Designing a nanobody against an antibiotic biosynthesis monooxygenase

A glutamate on one of the target's helices is the landmark of this site: the starting nanobody meets it with packing, a salt bridge and a hydrogen bond to its backbone. The target is an antibiotic biosynthesis monooxygenase from Thermoleophilia, possibly a single domain of it. All structures here are computer models, and all effects on binding are predicted from them rather than measured.

Target sequence: MAETVVVAVFNTKEGKEEALAEGLRNATEQTHKEEGCLLYALHRDVQEPTRFALIERWRSREDLDAHLQQPYITALGEIAGEILADPPQVHIMEPAPAGDAAKGALSGS

Starting nanobody: QVQLVETGGGLVQPGGSLRLSCTASGFTLSKFVNTWYRQAPGKQRELVAVILPGTGKTNYTDSVRGRFTISRDNTKNMVYLQMNSLKPEDTAVYYCNVFLGPSWGQGTQVTVSS

The two are predicted to dock like this:
């Protein structure tokens, strides 16, 4: 089974940065308990405080789909209209290896 | 393959109504958070309405609350947006999406003009 990589970018409404940070922190803590989650790494933009990113590795596309059905994801969806300025930008990817294998791989296996 | 298809857009006068439909192939929509977004010319896409899996709880952006209703028909694997009391500022391309999903359809144009 090929691993699935996700890059998701979030942009909050002004003043909603900490609300999103808390929601994504909770989702991250719960997501790390999922057997199919190989990496789920939350990041904040250093120059744009309203921007966050998740870099994720999933054991399979099926495990990613199961993740999207979880209650902590549902909870984010419920409040998204109050917090997000626009839709999350989500890209489903597969590894495209190049260069040194260790430096070219995402950690957390 | 996974596809989302929006239909039901059109030209309507202020105060009129339209019902948008969203169909999907390759997923069971009722298992996910389903969303409607819209994008007016020159603007960012904005969330309009949400319906949650299981309970079917809904939420709306303030500008449409009381005028728009999101609903779901699980037997047909469809999500709807009933739009009443339409205003010129509702003019946009409307998209359905699974929250945090990567797939977008072409959208359906709604134009509210006298």
């Amino acid at each position: 089974m090929a691993e699935t990589v996700v890059v998701a970018v979030f942009n909050t409404k002004e003043g909603k940065e900490e609300a999103l940070a808390e929601g994504l922190r909770n989702a991250t803590e719960q997501t790390h308990k999922e057997e199919g989650c190989l990496l789920y790494a939350l990041h904040r933009d250093v120059q744009e405080p309203t921007r966050f990113a998740l870099i994720e590795r999933w054991r399979s596309r099926e495990d990613l789909d199961a993740h999207l059905q979880q209650p902590y994801i549902t909870a984010l969806g419920e409040i998204a209209g109050e917090i997000l300025a626009d839709p999350p930008q989500v890209h489903i990817m597969e590894p495209a290896p190049a260069g040194d294998a260790a430096k070219g791989a995402l950690s957390g296996s | 393959q996974v596809q989302l298809v929006e239909t039901g857009g059109g030209l309507v006068q202020p105060g009129g109504s339209l019902r948008l439909s969203c169909t999907a192939s390759g997923f069971t929509l009722s298992k996910f958070v389903n969303t409607w977004y819209r994008q007016a010319p020159g603007k960012q896409r904005e969330l309009v309405a949400v319906i949650l899996p299981g309970t079917g709880k809904t939420n709306y952006t303030d500008s449409v609350r009381g005028r728009f209703t999101i609903s779901r028909d699980n037997t047909k694997n469809m999500v709807y947006l009933q739009m009443n009391s339409l205003k010129p500022e509702d003019t946009a391309v409307y998209y359905c999406n699974v929250f945090l999903g990567p797939s977008w359809g072409q959208g359906t144009q709604v134009t509210v003009s006298s």

Numbering runs sequentially along each chain, without an antibody scheme. That glutamate is target E78, in a helical region that also presents L68, Q69, I73 and T74. The site extends to a loop carrying P87 and P88 and to strands carrying F10, V90 and I92. Each step changes the binder and is compared with the current lead, the best design so far.

Step 1. The changes are K31Q, P53Q and F99K. In the starting design, K31 of CDR1 rests against target Q69, P53 of CDR2 against T74, and F99 of CDR3 against L76, G77, A80 and P88. Predicted affinity decreases sharply, and the modelling finds no reliable binding position. A charged lysine on that nonpolar patch is a plausible cause, but the three changes cannot be separated.

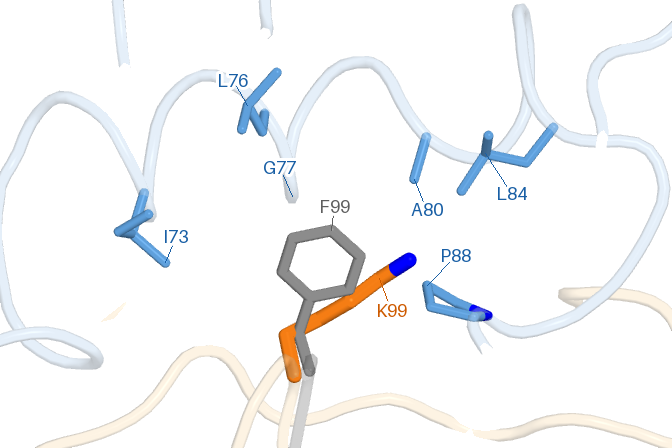
F99K near target L76, G77, A80 and P88, with the variant laid onto the earlier pose; close-ups show the old side chain in gray, the new one in orange and target residues in blue. Throughout, dashed lines are the polar contacts of just the one model drawn; only those that persist from model to model count as bonds in the text.

Step 2. F32R, N34T and F99W are made together. F32 in CDR1 lies against target L68 and Q69, its neighbor N34 has no consistent contact, and F99 covers the nonpolar patch. The variant is a far poorer predicted binder, again without a dependable pose. Arginine may suit L68 badly, or tryptophan may be too large for the patch.

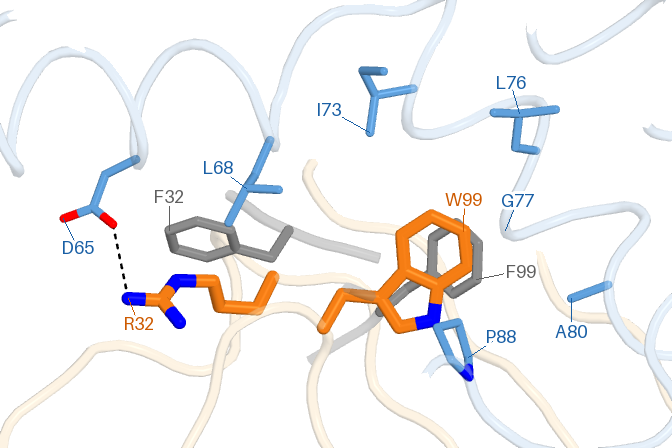
F99W and F32R, with target D65, L68, I73, L76, A80 and P88.

Step 3. L52Y replaces a CDR2 leucine that touches target T74 and E78. The modelled interaction gets much weaker. Tyrosine keeps only the E78 contact, while binder N59 loses its hydrogen bond to the E78 backbone and framework W104 leaves target P87. The ring probably takes up too much room, disturbing the fit well beyond its own position.

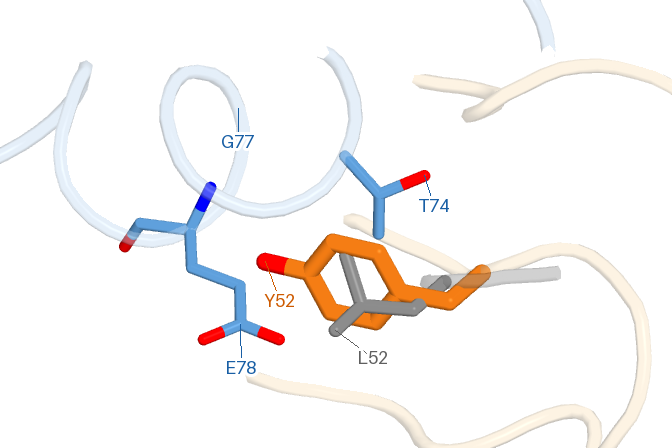
L52Y beside target T74, G77 and E78.

Step 4. F32Q is paired with P102Y. F32 contacts target L68 and Q69, and P102 in CDR3 sits on V90 and I92. The pair is predicted to be strongly deleterious. Y102 reaches target V6, L64, L68 and V90 and hydrogen-bonds to E56, while Q32 hydrogen-bonds to T74. However, the nanobody shifts, separating its K31, V33 and L47 from target Q69, T74 and G81, respectively. The new contacts apparently fail to repay the loss of the original arrangement.

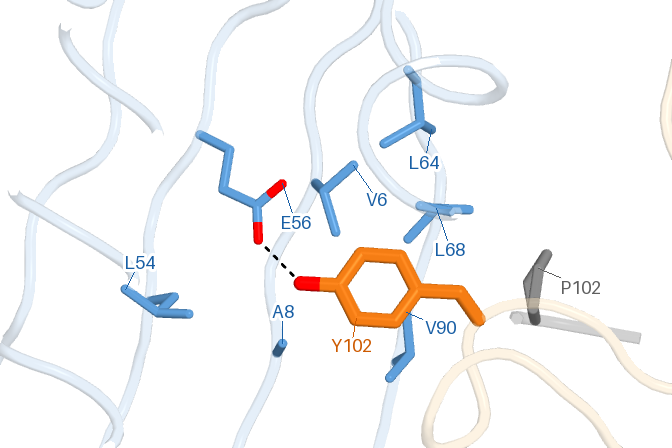
P102Y among target V6, E56, L64, L68 and V90.

Step 5. V50T alters a CDR2 valine that only grazes target G77. The change is predicted to be neutral, and the lead stays as it is. Threonine, similar in shape, grazes G77 too, so its hydroxyl seems to have little to gain or lose.

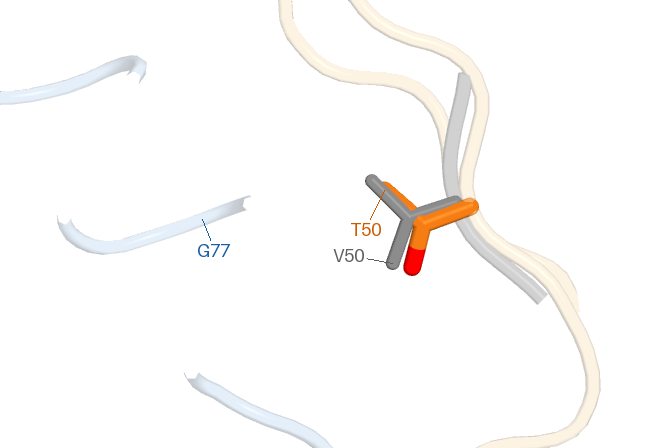
V50T next to target G77.

Step 6. K31H and F32Q change adjacent CDR1 residues, the first touching target Q69 and the second both L68 and Q69. Predicted affinity decreases. Histidine preserves the Q69 contact, but glutamine hardly reaches either partner, and binder L100 loses target I73. Removal of the aromatic ring is the likelier cause, though it is not isolated here.

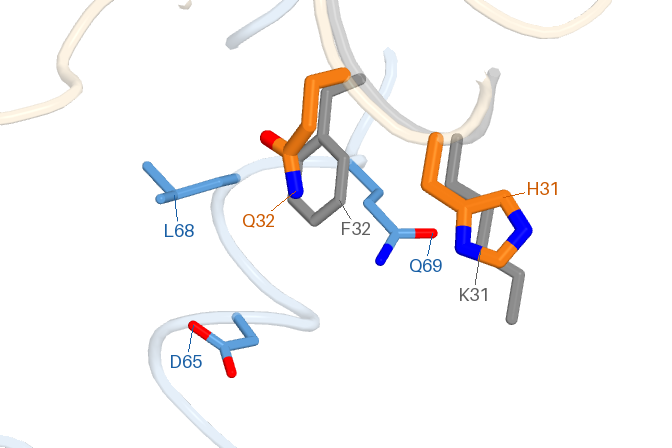
F32Q and K31H facing target D65, L68 and Q69.

Step 7. P53A replaces the CDR2 proline that rests on target T74. This is expected to reduce affinity. Alanine makes only a faint contact with T74, suggesting that the proline ring supplies useful surface and perhaps steadies the loop.

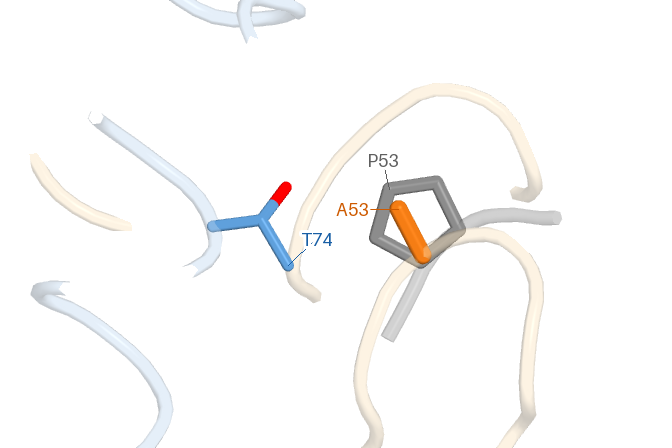
P53A beside target T74.

Step 8. The changes are F32W, V33T and F99Y. F32 meets target L68 and Q69, V33 in CDR1 meets T74, and F99 meets L76, G77, A80 and P88. The result is a much poorer predicted binder, with no trustworthy pose from which to read contacts. Each change looks conservative, but their combined bulk and polarity may exceed what these surfaces accept.

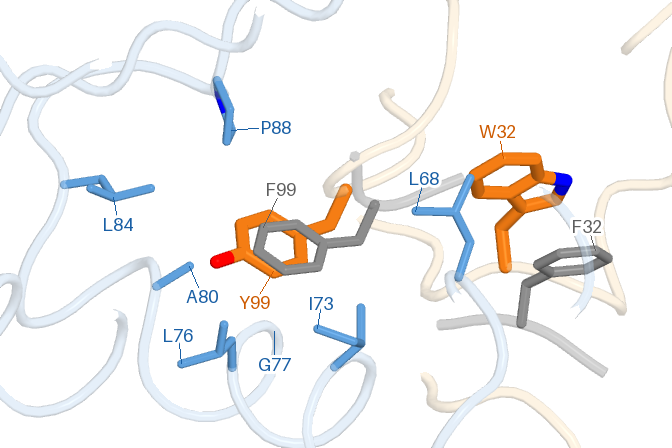
F99Y and F32W, with target L68, I73, L76, G77, A80 and P88.

Step 9. P53D returns to the proline against target T74. The modelled interaction gets weaker, even though aspartate keeps that contact and adds a hydrogen bond to T74. Since alanine also falls short, proline's restraint of the backbone may matter more than contact alone. Aspartate may also pay a cost for shedding water.

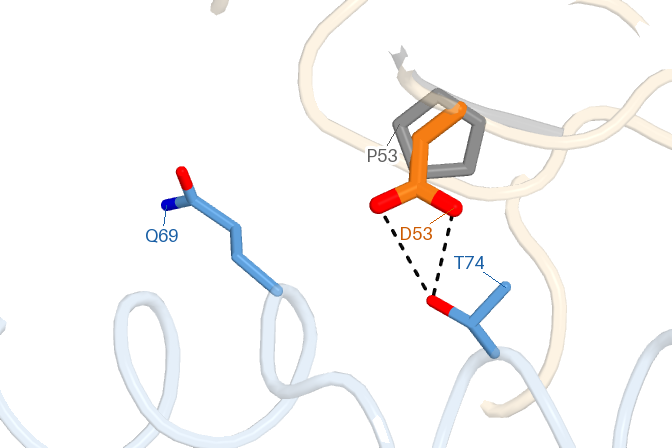
P53D near target Q69 and T74.

Step 10. K57G removes a CDR2 lysine that lies along target E78 and forms a salt bridge with it. The change is predicted to be deleterious. Glycine makes no lasting contact, and a new one between binder L47 and target A80 does not compensate. The charge pair probably matters, although glycine could also loosen the loop.

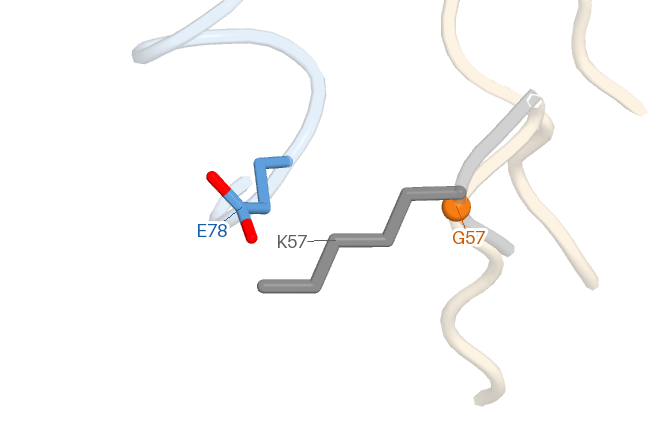
K57G opposite target E78.

Step 11. F27M changes a CDR1 residue with no consistent target contact. Predicted affinity increases, and this variant becomes the current lead. Methionine also stays off the target, while binder L100 trades target I73 for V90. The contacts do not explain the gain, which may come indirectly from how the loops settle.

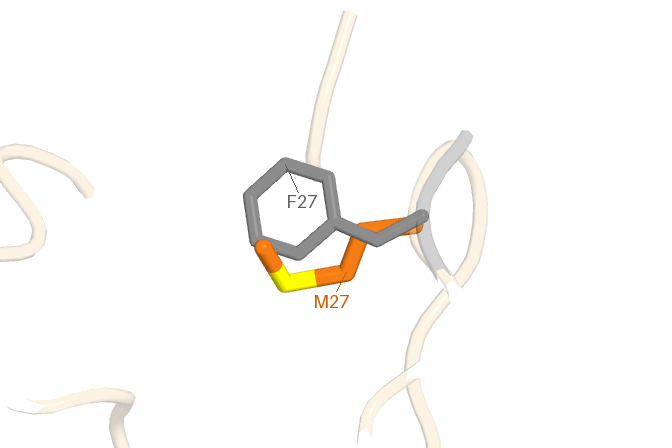
F27M, with no target residue close enough to be drawn.

Step 12. G101N and P102G are introduced in CDR3, where G101 skims target V90 and P102 rests on V90 and I92. Together they are expected to enhance affinity, and both are carried forward. N101 lightly touches target R61, L68, V90 and I92, and G102 just reaches V90. Binder L52 gains contact with target T74, and L100 exchanges L68 for I73. Hydrogen bonds from binder Q44 to target D86 and from N59 to the E78 backbone disappear. Moving the flexible glycine along may let the loop seat better, but neither change can be credited alone.

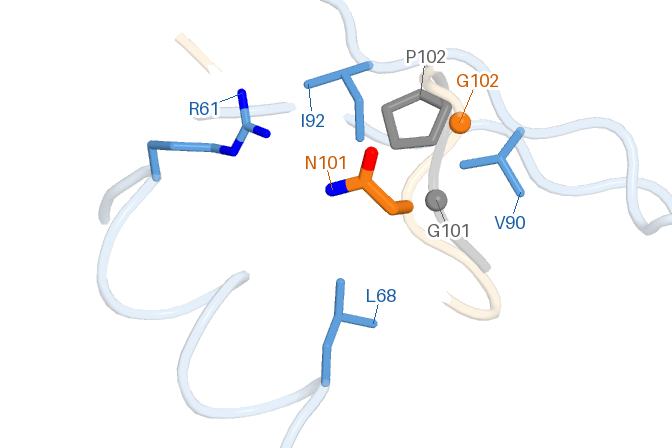
G101N and P102G near target R61, L68, V90 and I92.

Step 13. K57Q accompanies L100M. K57 pairs with target E78, and L100 in CDR3 nestles against F10, I73 and P88. This variant is a poorer predicted binder than the current lead. Glutamine offers E78 a neutral hydrogen bond in place of the salt bridge, and methionine keeps F10 and P88 but misses I73. Either loss could be responsible, and the first agrees with step 10.

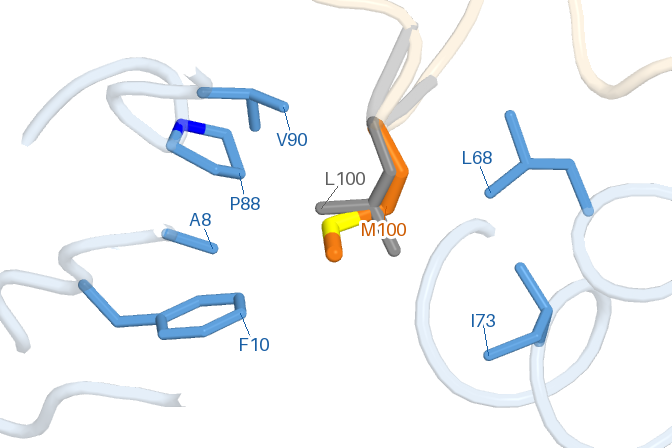
L100M among target F10, L68, I73, P88 and V90.

Step 14. G54K, N59L and N101E come together. In CDR2, G54 has no regular contact and N59 only brushes target E78 and E82; in CDR3, N101 brushes R61, L68, V90 and I92. The modelled interaction gets stronger, and all three enter the current lead. E101 lies against target R61 and L68 and forms a salt bridge with R61. L59 settles against E78, binder K54 stays clear of the target, and F32 gains target D65. The new charge pair is an appealing explanation, but the leucine's packing or the lysine may contribute too.

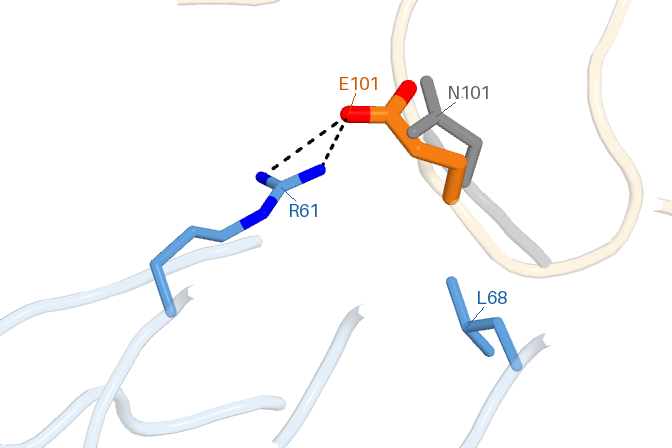
N101E beside target R61 and L68.

Step 15. V33Y replaces the CDR1 valine that sits on target T74. Predicted affinity decreases greatly. Tyrosine lands on target A80 and P87 instead, and the binder moves. Its K54 backbone gains a hydrogen bond to E78, but K31, F32 and R45 lose target Q69, D65 and P87, respectively. The space beside T74 seems too small for the ring.

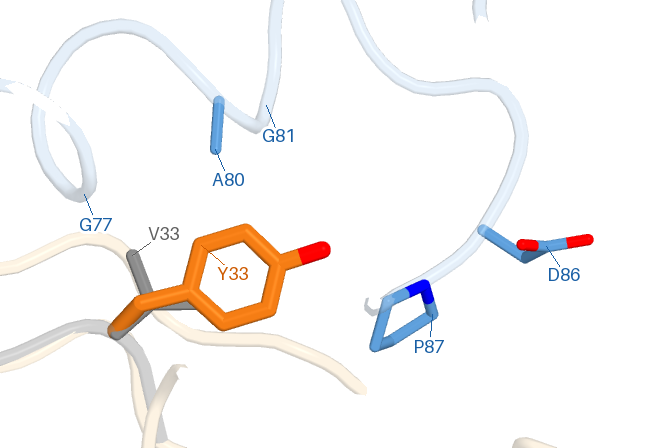
V33Y with target G77, A80, G81, D86 and P87, the old binder laid onto the new pose.

Step 16. L100Y changes the leucine against target F10, I73 and P88. It is expected to reduce affinity. Tyrosine keeps F10, reaches target A8, L54, L68 and V90, and hydrogen-bonds to E56, but gives up I73 and P88. Binder L52, F99 and E101 also lose their packing against target T74, A80 and R61, respectively. The longer reach appears to come at the expense of the surrounding fit.

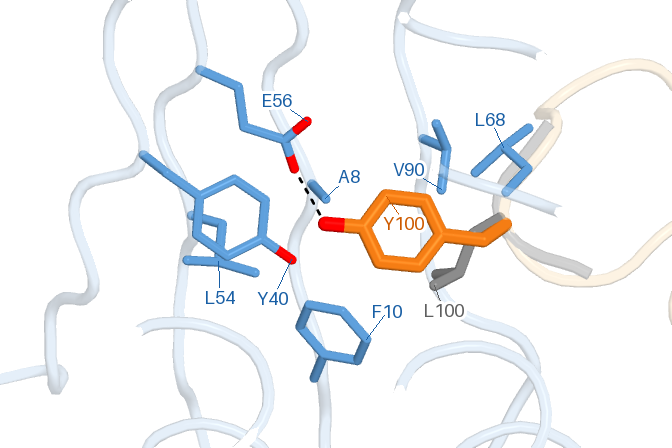
L100Y among target A8, F10, L54, E56, L68 and V90.

Step 17. F32T replaces the phenylalanine that now spans target D65, L68 and Q69. The change is predicted to be deleterious. Threonine scarcely reaches L68 and Q69, and binder E101 no longer packs against target R61. This single change supports the inference from step 6 that position 32 needs a broad nonpolar face.

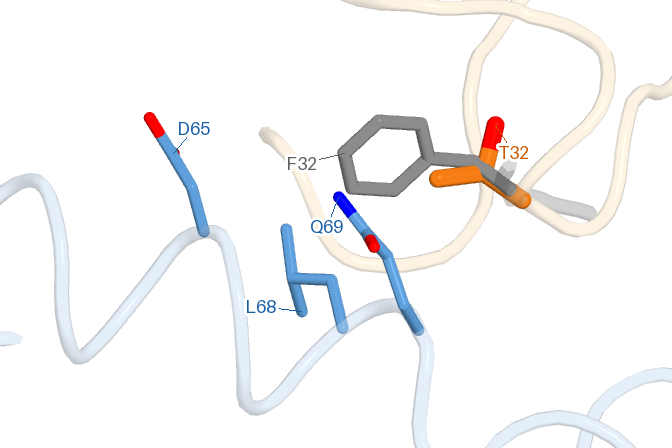
F32T facing target D65, L68 and Q69.

Step 18. F32I and F99I replace the rings that cover target D65, L68 and Q69 on one side and I73, L76, G77, A80 and P88 on the other. The modelled interaction gets far weaker, and no convincing pose emerges. Isoleucine is also hydrophobic, so shape probably matters at one or both positions.

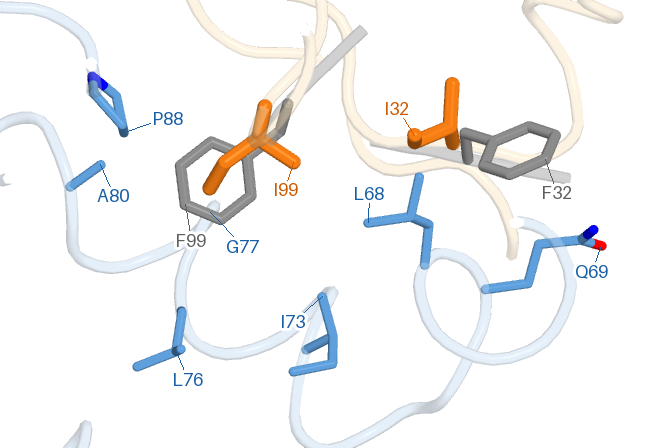
F99I and F32I, with target L68, Q69, I73, L76, A80 and P88.

Step 19. L52S shortens the leucine that contacts target T74 and E78. Predicted affinity is essentially unchanged, and the current lead is retained. Serine hydrogen-bonds to E78, which may offset the lost packing, including that of binder F99 on target A80. Taken with step 3, this suggests that position 52 tolerates shrinking better than growing.

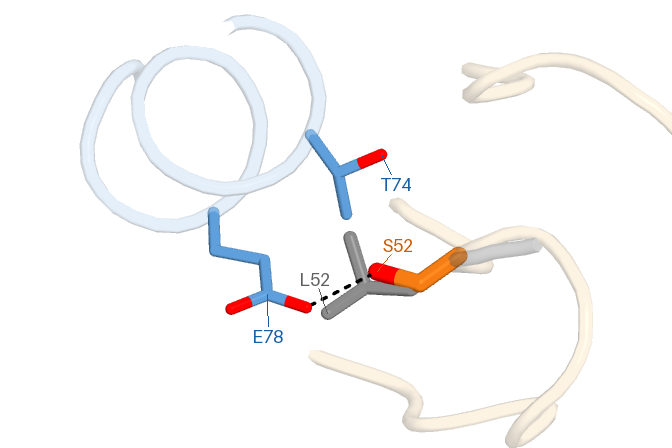
L52S beside target T74 and E78.

The best design overall comes from step 14 and differs from the start by F27M, G54K, N59L, G101E and P102G. It is a far better predicted binder than the starting nanobody, and its interface is modelled with confidence.

Final nanobody: QVQLVETGGGLVQPGGSLRLSCTASGMTLSKFVNTWYRQAPGKQRELVAVILPKTGKTLYTDSVRGRFTISRDNTKNMVYLQMNSLKPEDTAVYYCNVFLEGSWGQGTQVTVSS

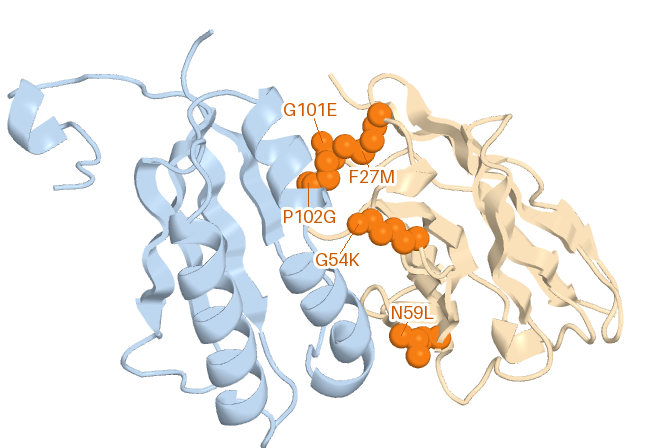
The final complex, with the target in pale blue, the binder in pale orange and the side chains that differ from the start as orange spheres.

For this target, the predictions favor a nonpolar center with complementary charges nearby. The center consists of binder F32 against target D65, L68 and Q69, L100 against F10, I73 and P88, and F99 across I73, L76, G77, A80 and P88. Phenylalanine looks worth keeping at 99, though it was only ever replaced alongside other changes. Target T74 is best served by compact V33 and rigid P53, while framework Y37, R45 and W104 contact target P87.

The favored charge pairs are binder K57 with target E78 and, less certainly, E101 with R61. Leucine at 59, glycine at 102 and methionine at 27 belong to the preferred design, although only the methionine was tested alone. Position 50 accepts valine or threonine, and 52 accepts leucine or serine.

The predictions argue against tyrosine at binder positions 33, 52 and 100, a small polar residue at 32, and removal of the proline at 53 or the lysine at 57. They also suggest that an added hydrogen bond is a poor trade when it disturbs the packing around it.